Researcher: How does a binder grip a surface where hydrophobic side chains lie among lysines, arginines and a glutamate? That is the problem at this site on holo-[acyl-carrier-protein] synthase from Alphaproteobacteria.

The target sequence: MKIFGIGTDIVNINRIHKSIKKNGTRFKHKIFSKNEMKYCDNKKNPRSFYAKRFAAKEAFSKALGTGIRKEVKLKNIEVSNDSSGKPSLNIKGSTLTYLNKKLKNKNYKIYLSLSDDFPWAQATVIISHN

The starting nanobody, numbered sequentially rather than by an antibody scheme: DVQLVESGGGLVQPGGSLRLSCAASGFTFSSYMMSWFRQAPGKEREFIGAISSSGGSTYYADSEKGRFTISRDNSKNTLYLQMNSLRPEDTAVYYCAATEIDSRLARLFADYWGQGTLVTVSS

This is the structural model for those sequences.
């Protein structure tokens, strides 16, 4: 196992909320998948969960080493949770195609860790391959 | 009140250069990531590039490689865009934008927008 990349991001929960609010609902739907919004909106404090998803997408982009590209769509960098609440990344669509190209079609694993301590939310992403 | 005021637009011949400025007030400039966008007639607003709050990192759209340079002077609360080798297709209204979050995702959102300055490249 070799490490392709590592990315970390820390964000202020209130600043993320403010930025999302100022840019409107349609823009929010550009960042977050329907599944992510459904999960976050069912929480007592949705803002911290949204901030963690934003941080996860940024951390993934850093781990991948990508510049600003049309192929990397934020909705396609989806945080999902198992029944115990454990988070993972589900990479979809054109972003998955780009990921496979970047890794030269090697087998890979993506590791995600999330944390928050108000007013901060943090994500760490590791991408490994054979 | 937050204000972003672009200046330096005008008429220029193809192959020419222009330097745009964006004067910022009403917020702590050094805490904001700054970006440039443009909108040509009949087209959607297009991301040009962004510069981190410290000025240590720049990000450019692939389409603008090598011709445009973004810089900032935090002591003067001013953002700059140096545009070289201008072409007629660069004709657009150019917007300054600000985001509280240093993020490679700045191409997707901004918290504040300027009113724009018109750049016309014509022969």
């Amino acid at each position: 196992m070799k490490i392709f990349g590592i990315g970390t991001d820390i964000v202020n929960i209130n600043r993320i909320h403010k930025s999302i609010k100022k840019n409107g609902t349609r823009f929010k739907h550009k960042i977050f998948s329907k599944n992510e919004m459904k999960y976050c909106d069912n929480k007592k404090n949705p803002r911290s969960f949204y901030a963690k998803r934003f941080a996860a997408k940024e951390a993934f982009s850093k781990a991948l080493g990508t510049g600003i590209r049309k192929e990397v769509k934020l909705k396609n960098i989806e945080v999902s949770n198992d029944s115990s609440g454990k988070p993972s990344l589900n990479i979809k669509g054109s972003t998955l195609t780009y990921l496979n190209k970047k890794l030269k079609n090697k087998n890979y694993k993506i590791y995600l860790s999330l944390s928050d301590d108000f007013p901060w939310a943090q994500a760490t992403v590791i991408i490994s391959h054979n | 009140d937050v204000q972003l005021v672009e200046s330096g637009g005008g008429l220029v011949q193809p192959g020419g250069s222009l330097r745009l400025s964006c004067a910022a007030s009403g917020f702590t400039f050094s805490s904001y990531m700054m970006s440039w966008f443009r909108q040509a007639p009949g087209k959607e607003r297009e991301f040009i590039g962004a510069i981190s709050s410290s000025g240590g990192s720049t990000y450019y759209a692939d389409s603008e490689k090598g011709r445009f340079t973004i810089s900032r002077d935090n002591s003067k609360n001013t953002l700059y865009l140096q545009m070289n080798s201008l072409r007629p297709e660069d004709t657009a209204v150019y917007y300054c934008a600000a985001t509280e979050i240093d993020s490679r995702l700045a191409r997707l959102f901004a918290d504040y927008w300027g009113q724009g300055t018109l750049v016309t490249v014509s022969s």

Modeller: All structures and effects on binding here are computed predictions, not measurements. Initially, the nanobody's CDR3 loop makes most of the contacts, while its framework residues F47 and D62 meet target I68 and R69.

Researcher: What does E100K/I101L/S103G/D111R do in CDR3?

Modeller: Predicted binding is greatly reduced, with no reliable pose. Binder E100 originally forms a salt bridge with target K18, and binder D111 lies against target K22. Making both positive may cause repulsion, though the other mutations could contribute.

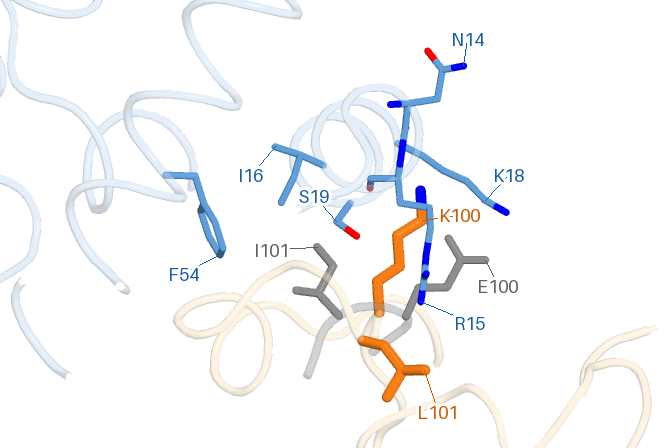
I101L and E100K overlaid on the earlier pose near target R15, I16 and K18, with old side chains gray, new ones orange and target residues blue. The close-ups each come from a single predicted structure, whose polar contacts are dashed; a bond that most other predictions lack is treated as absent in the text.

Researcher: And D111W alone?

Modeller: Predicted affinity decreases sharply. The aspartate hydrogen-bonds to target S19, and a bulky, uncharged tryptophan probably suits that polar spot poorly.

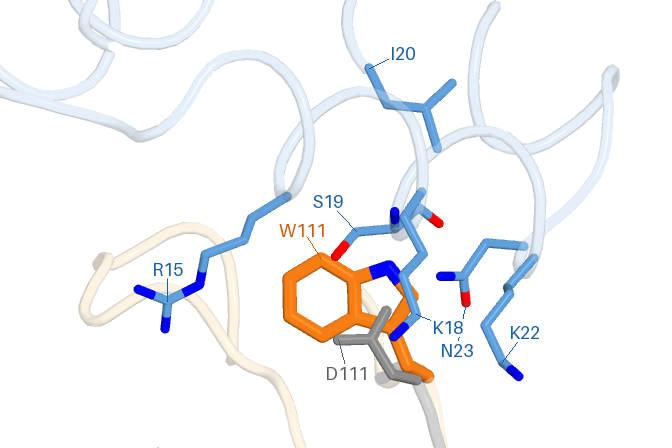
D111W overlaid on the earlier pose near target S19, K22 and N23.

Researcher: What about F29I/M33G/R104L/L105T?

Modeller: Predicted binding is much reduced. Neither CDR1 residue steadily touches the target beforehand, but binder R104 lies against target E58 and K62, and binder L105 against target F54, E58 and L74. Threonine may weaken that packing, but its effect isn't isolated.

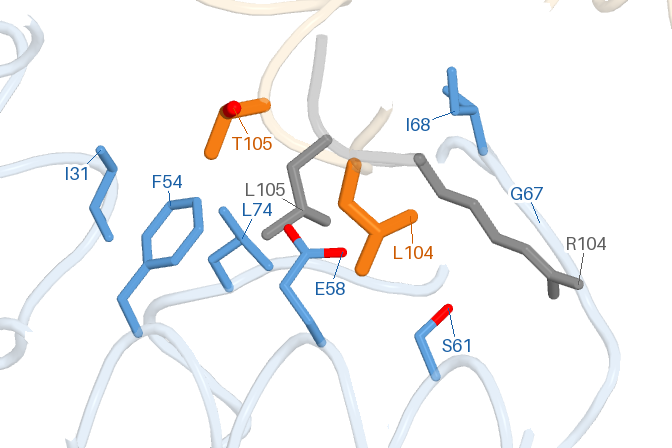
R104L and L105T beside target F54, E58 and L74.

Researcher: How does S103Y/F109L fare?

Modeller: Predicted affinity decreases. The variant removes a serine that hydrogen-bonds to target E58 and a ring nestled against target F27, I31 and F54. Either loss could matter.

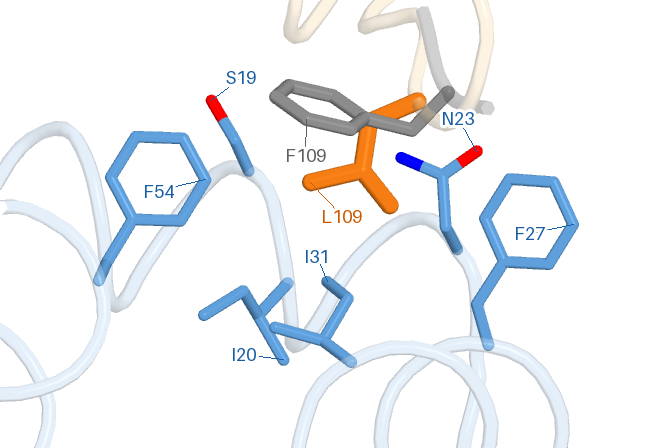
F109L near target F27, I31 and F54.

Researcher: Suppose two arginines change, with R104L/R107F?

Modeller: That reduces predicted binding. Both arginines hydrogen-bond to the target backbone, the first at T66 and the second at R69 and V72. Neither new side chain can do so.

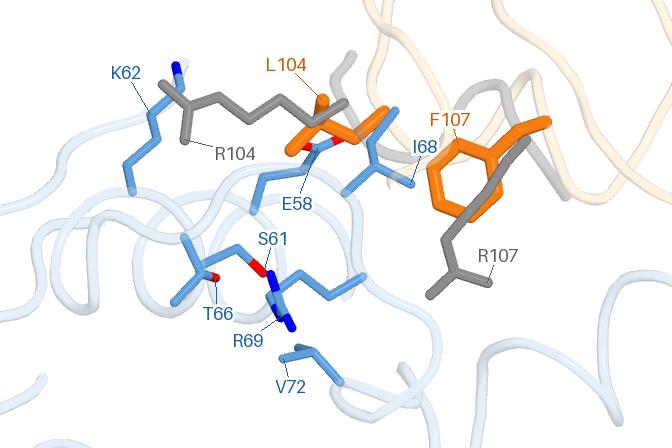
R104L and R107F beside target T66, R69 and V72.

Researcher: What happens with I101Q/S103N/L105E/R107Q?

Modeller: There is a large decrease in predicted affinity. Two hydrophobic residues become polar, and binder E105 would put a negative charge near target E58, a plausible penalty.

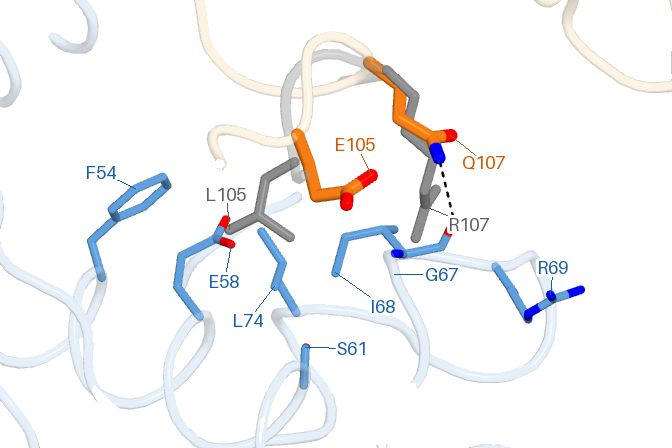
L105E and R107Q near target E58, I68 and L74.

Researcher: And I101L/S103R/L105V/R107N, at the same positions?

Modeller: Predicted binding is reduced. Arginine may crowd the serine's place beside target F54, while the shorter valine and asparagine may not reach the old partners. Without a dependable pose, this stays tentative.

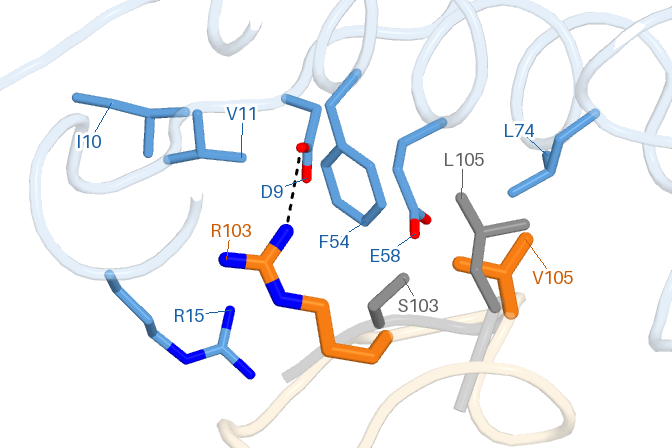
L105V and S103R near target F54, E58 and L74.

Researcher: What does I101W/Y112K give?

Modeller: Predicted affinity decreases steeply. Tryptophan may be too large where isoleucine meets target I16, and lysine adds positive charge where tyrosine only grazes target K22.

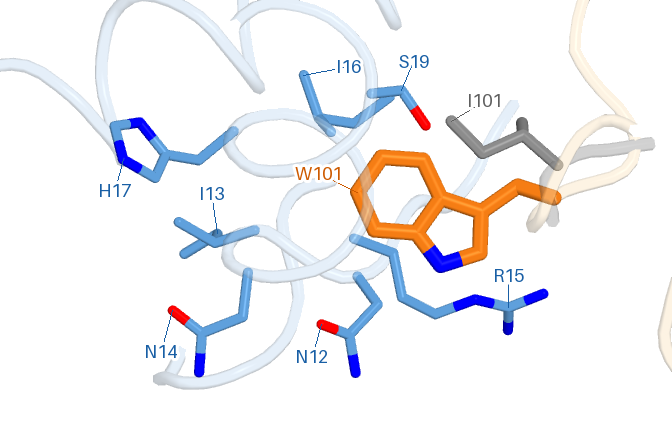
I101W overlaid on the earlier pose near target R15, I16 and S19.

Researcher: How about R104H by itself?

Modeller: It reduces predicted binding. Histidine probably cannot reproduce the arginine's reach along target E58 and K62 to the T66 backbone.

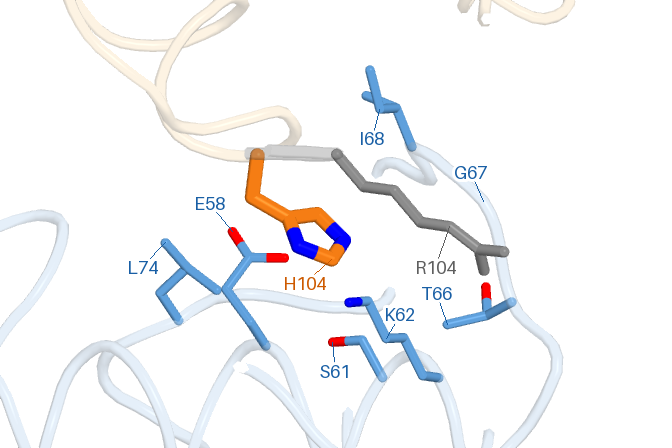
R104H beside target E58, K62 and T66.

Researcher: And F109V/Y112D?

Modeller: Predicted binding is strongly reduced, so the starting nanobody remains the best design so far. Valine likely covers less of target F27, I31 and F54 than phenylalanine does, although Y112D may share the cost.

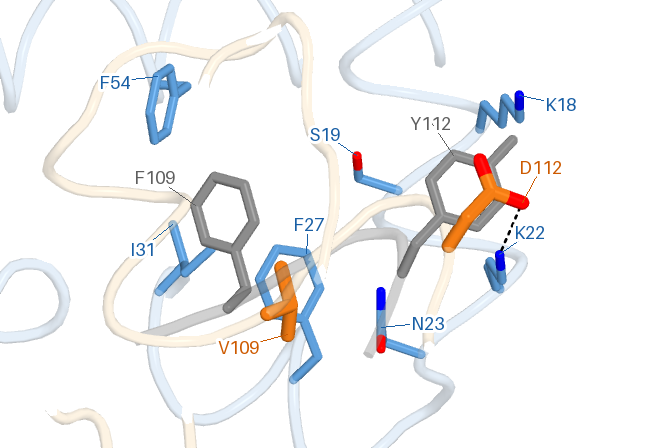
F109V and Y112D near target K22, F27 and F54.

Researcher: What comes of I101L/S103G/R104L/L108Q?

Modeller: Predicted binding is improved, and all four mutations carry forward. The pose shifts. Binder L101 now reaches target R15, F27 and F54 as well as I16, while binder G103 gives up the serine's hydrogen bond. Binder L104 keeps its backbone bond to target E58 and settles against I68, V72 and L74. Binder Q108 trades leucine's packing against target F27 and L74 for hydrogen bonds to the V72 and L74 backbone.

Three of these mutations also appear in variants that fare worse, so context seems to matter, and no single one can take the credit.

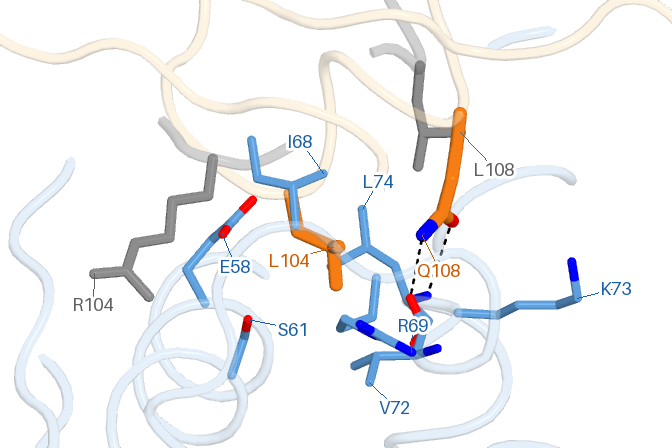
R104L and L108Q beside target I68, V72 and L74.

Researcher: On that new design, what does F109V do?

Modeller: Predicted affinity decreases greatly. In the shifted pose, the phenylalanine rests against target N23, R26 and F27. This time the mutation stands alone, suggesting that a small branched side chain cannot replace the ring's broad surface.

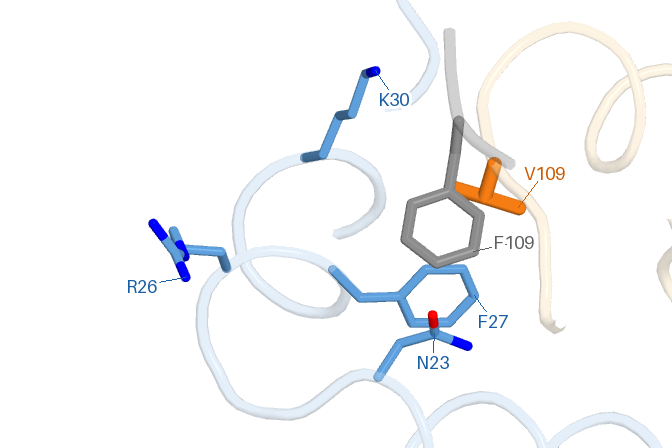
F109V near target N23, R26 and F27.

Researcher: What about S31D/R107W?

Modeller: Predicted affinity increases, making this the best design so far. In CDR1, D31 hydrogen-bonds through its backbone to target R15, which the serine only brushes. Binder W107 still leans on target I68 but loses the arginine's other contacts. Elsewhere, target K22 gains a hydrogen bond with binder Y32 and a salt bridge with binder E100, while binder L101 slips off target R15 and I16. Both mutations make the binder less positive, which may suit this basic site.

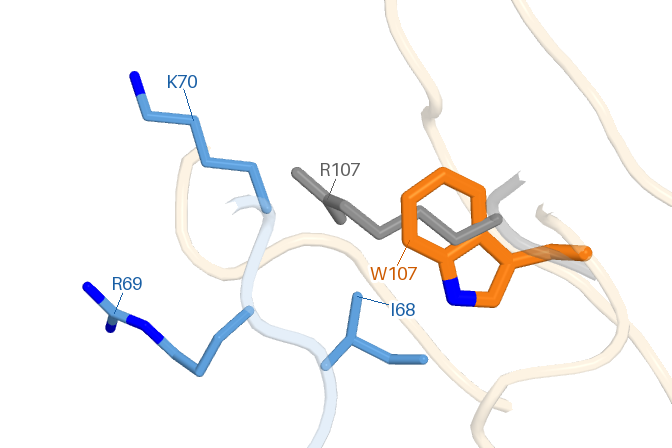
R107W beside target I68, R69 and K70.

Researcher: And restoring isoleucine with L101I?

Modeller: Predicted binding is essentially unchanged, so leucine stays. Both isomers touch target F27 and F54. Isoleucine also reaches target R15 and I16, and the contacts don't explain why that brings no gain.

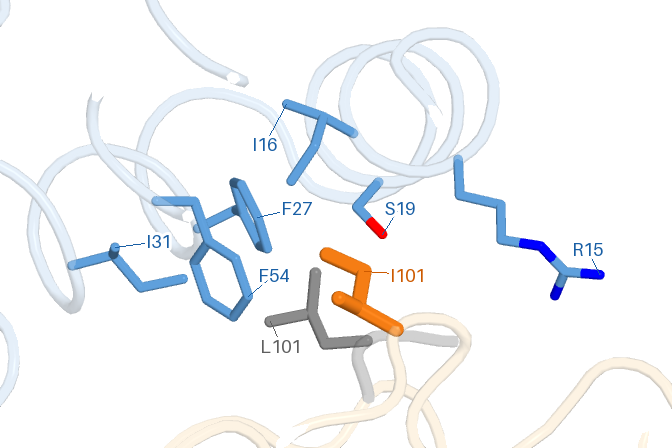
L101I among target R15, I16, F27 and F54.

Researcher: How does L105Y fare?

Modeller: It improves predicted binding and is kept. Tyrosine retains the backbone bond to target E58 and the packing against S61, V72 and L74. It also meets target I68 and hydrogen-bonds to the backbone of G67 and R69. A ring tipped with a hydroxyl seems to suit a loop offering both hydrophobic side chains and exposed backbone. Binder D62 also gains a backbone bond to target I68, and binder L101 regains target R15 and I16.

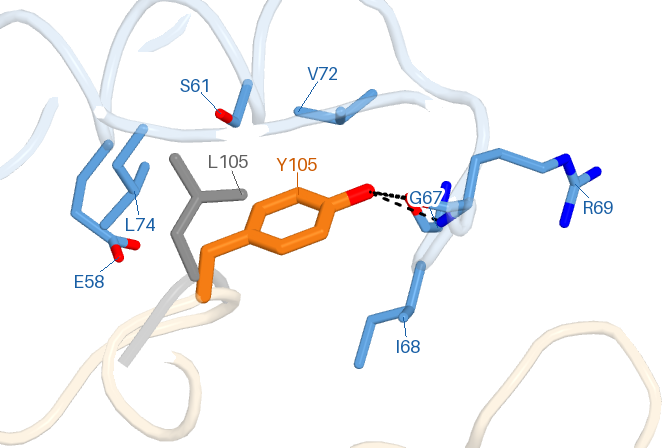
L105Y beside target G67, I68, R69 and V72.

Researcher: What does A106N do?

Modeller: Predicted binding is severely reduced, and no pose is reliable. The alanine's backbone hydrogen-bonds to target E58, and a larger side chain may prevent that close approach.

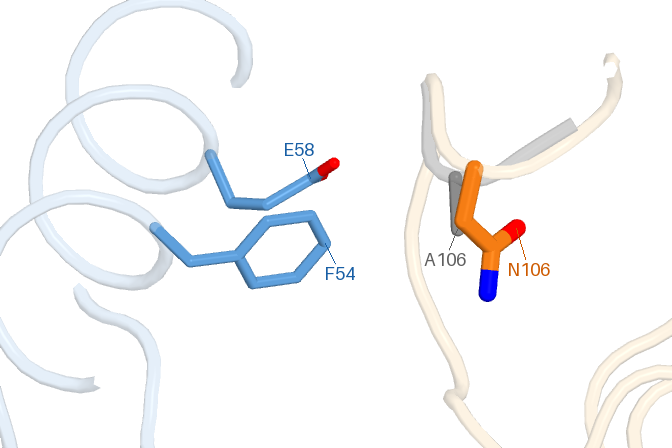
A106N near target F54 and E58.

Researcher: Which design is best overall?

Modeller: The one carrying S31D/I101L/S103G/R104L/L105Y/R107W/L108Q. Its predicted binding is greatly improved over the start, and its interface is modelled with confidence.

Its sequence: DVQLVESGGGLVQPGGSLRLSCAASGFTFSDYMMSWFRQAPGKEREFIGAISSSGGSTYYADSEKGRFTISRDNSKNTLYLQMNSLRPEDTAVYYCAATELDGLYAWQFADYWGQGTLVTVSS

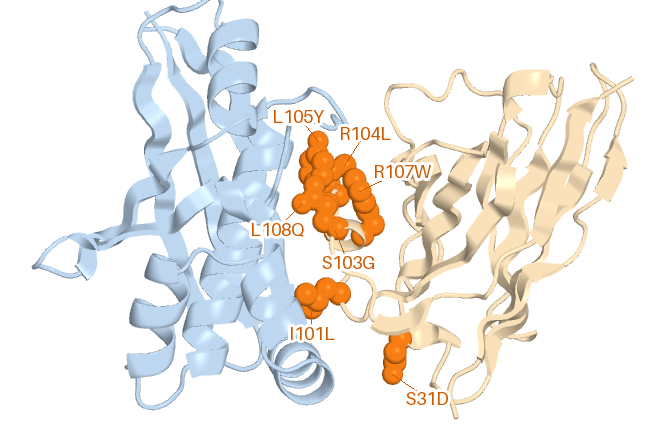
The whole final complex, with the target pale blue, the binder pale orange and side chains that differ from the start as orange spheres.

Researcher: So what does this target want from a binder?

Modeller: The predictions favor a CDR3 whose backbone at 104 to 106 hydrogen-bonds to target E58, with a small alanine at binder position 106. Around that anchor, they favor leucine or isoleucine at 101, phenylalanine at 109 for broad packing, and tyrosine at 105 for both packing and hydrogen bonds. Binder L104, W107 and Q108 fit the target stretch from I68 to L74, though each is supported only in combination. Acidic residues at binder 100 and 111 complement target R15 and K22.

The predictions argue against valine at binder 109, asparagine at 106, histidine at 104 and tryptophan at 111. Less certainly, they also discourage adding positive charge opposite the target's basic helix.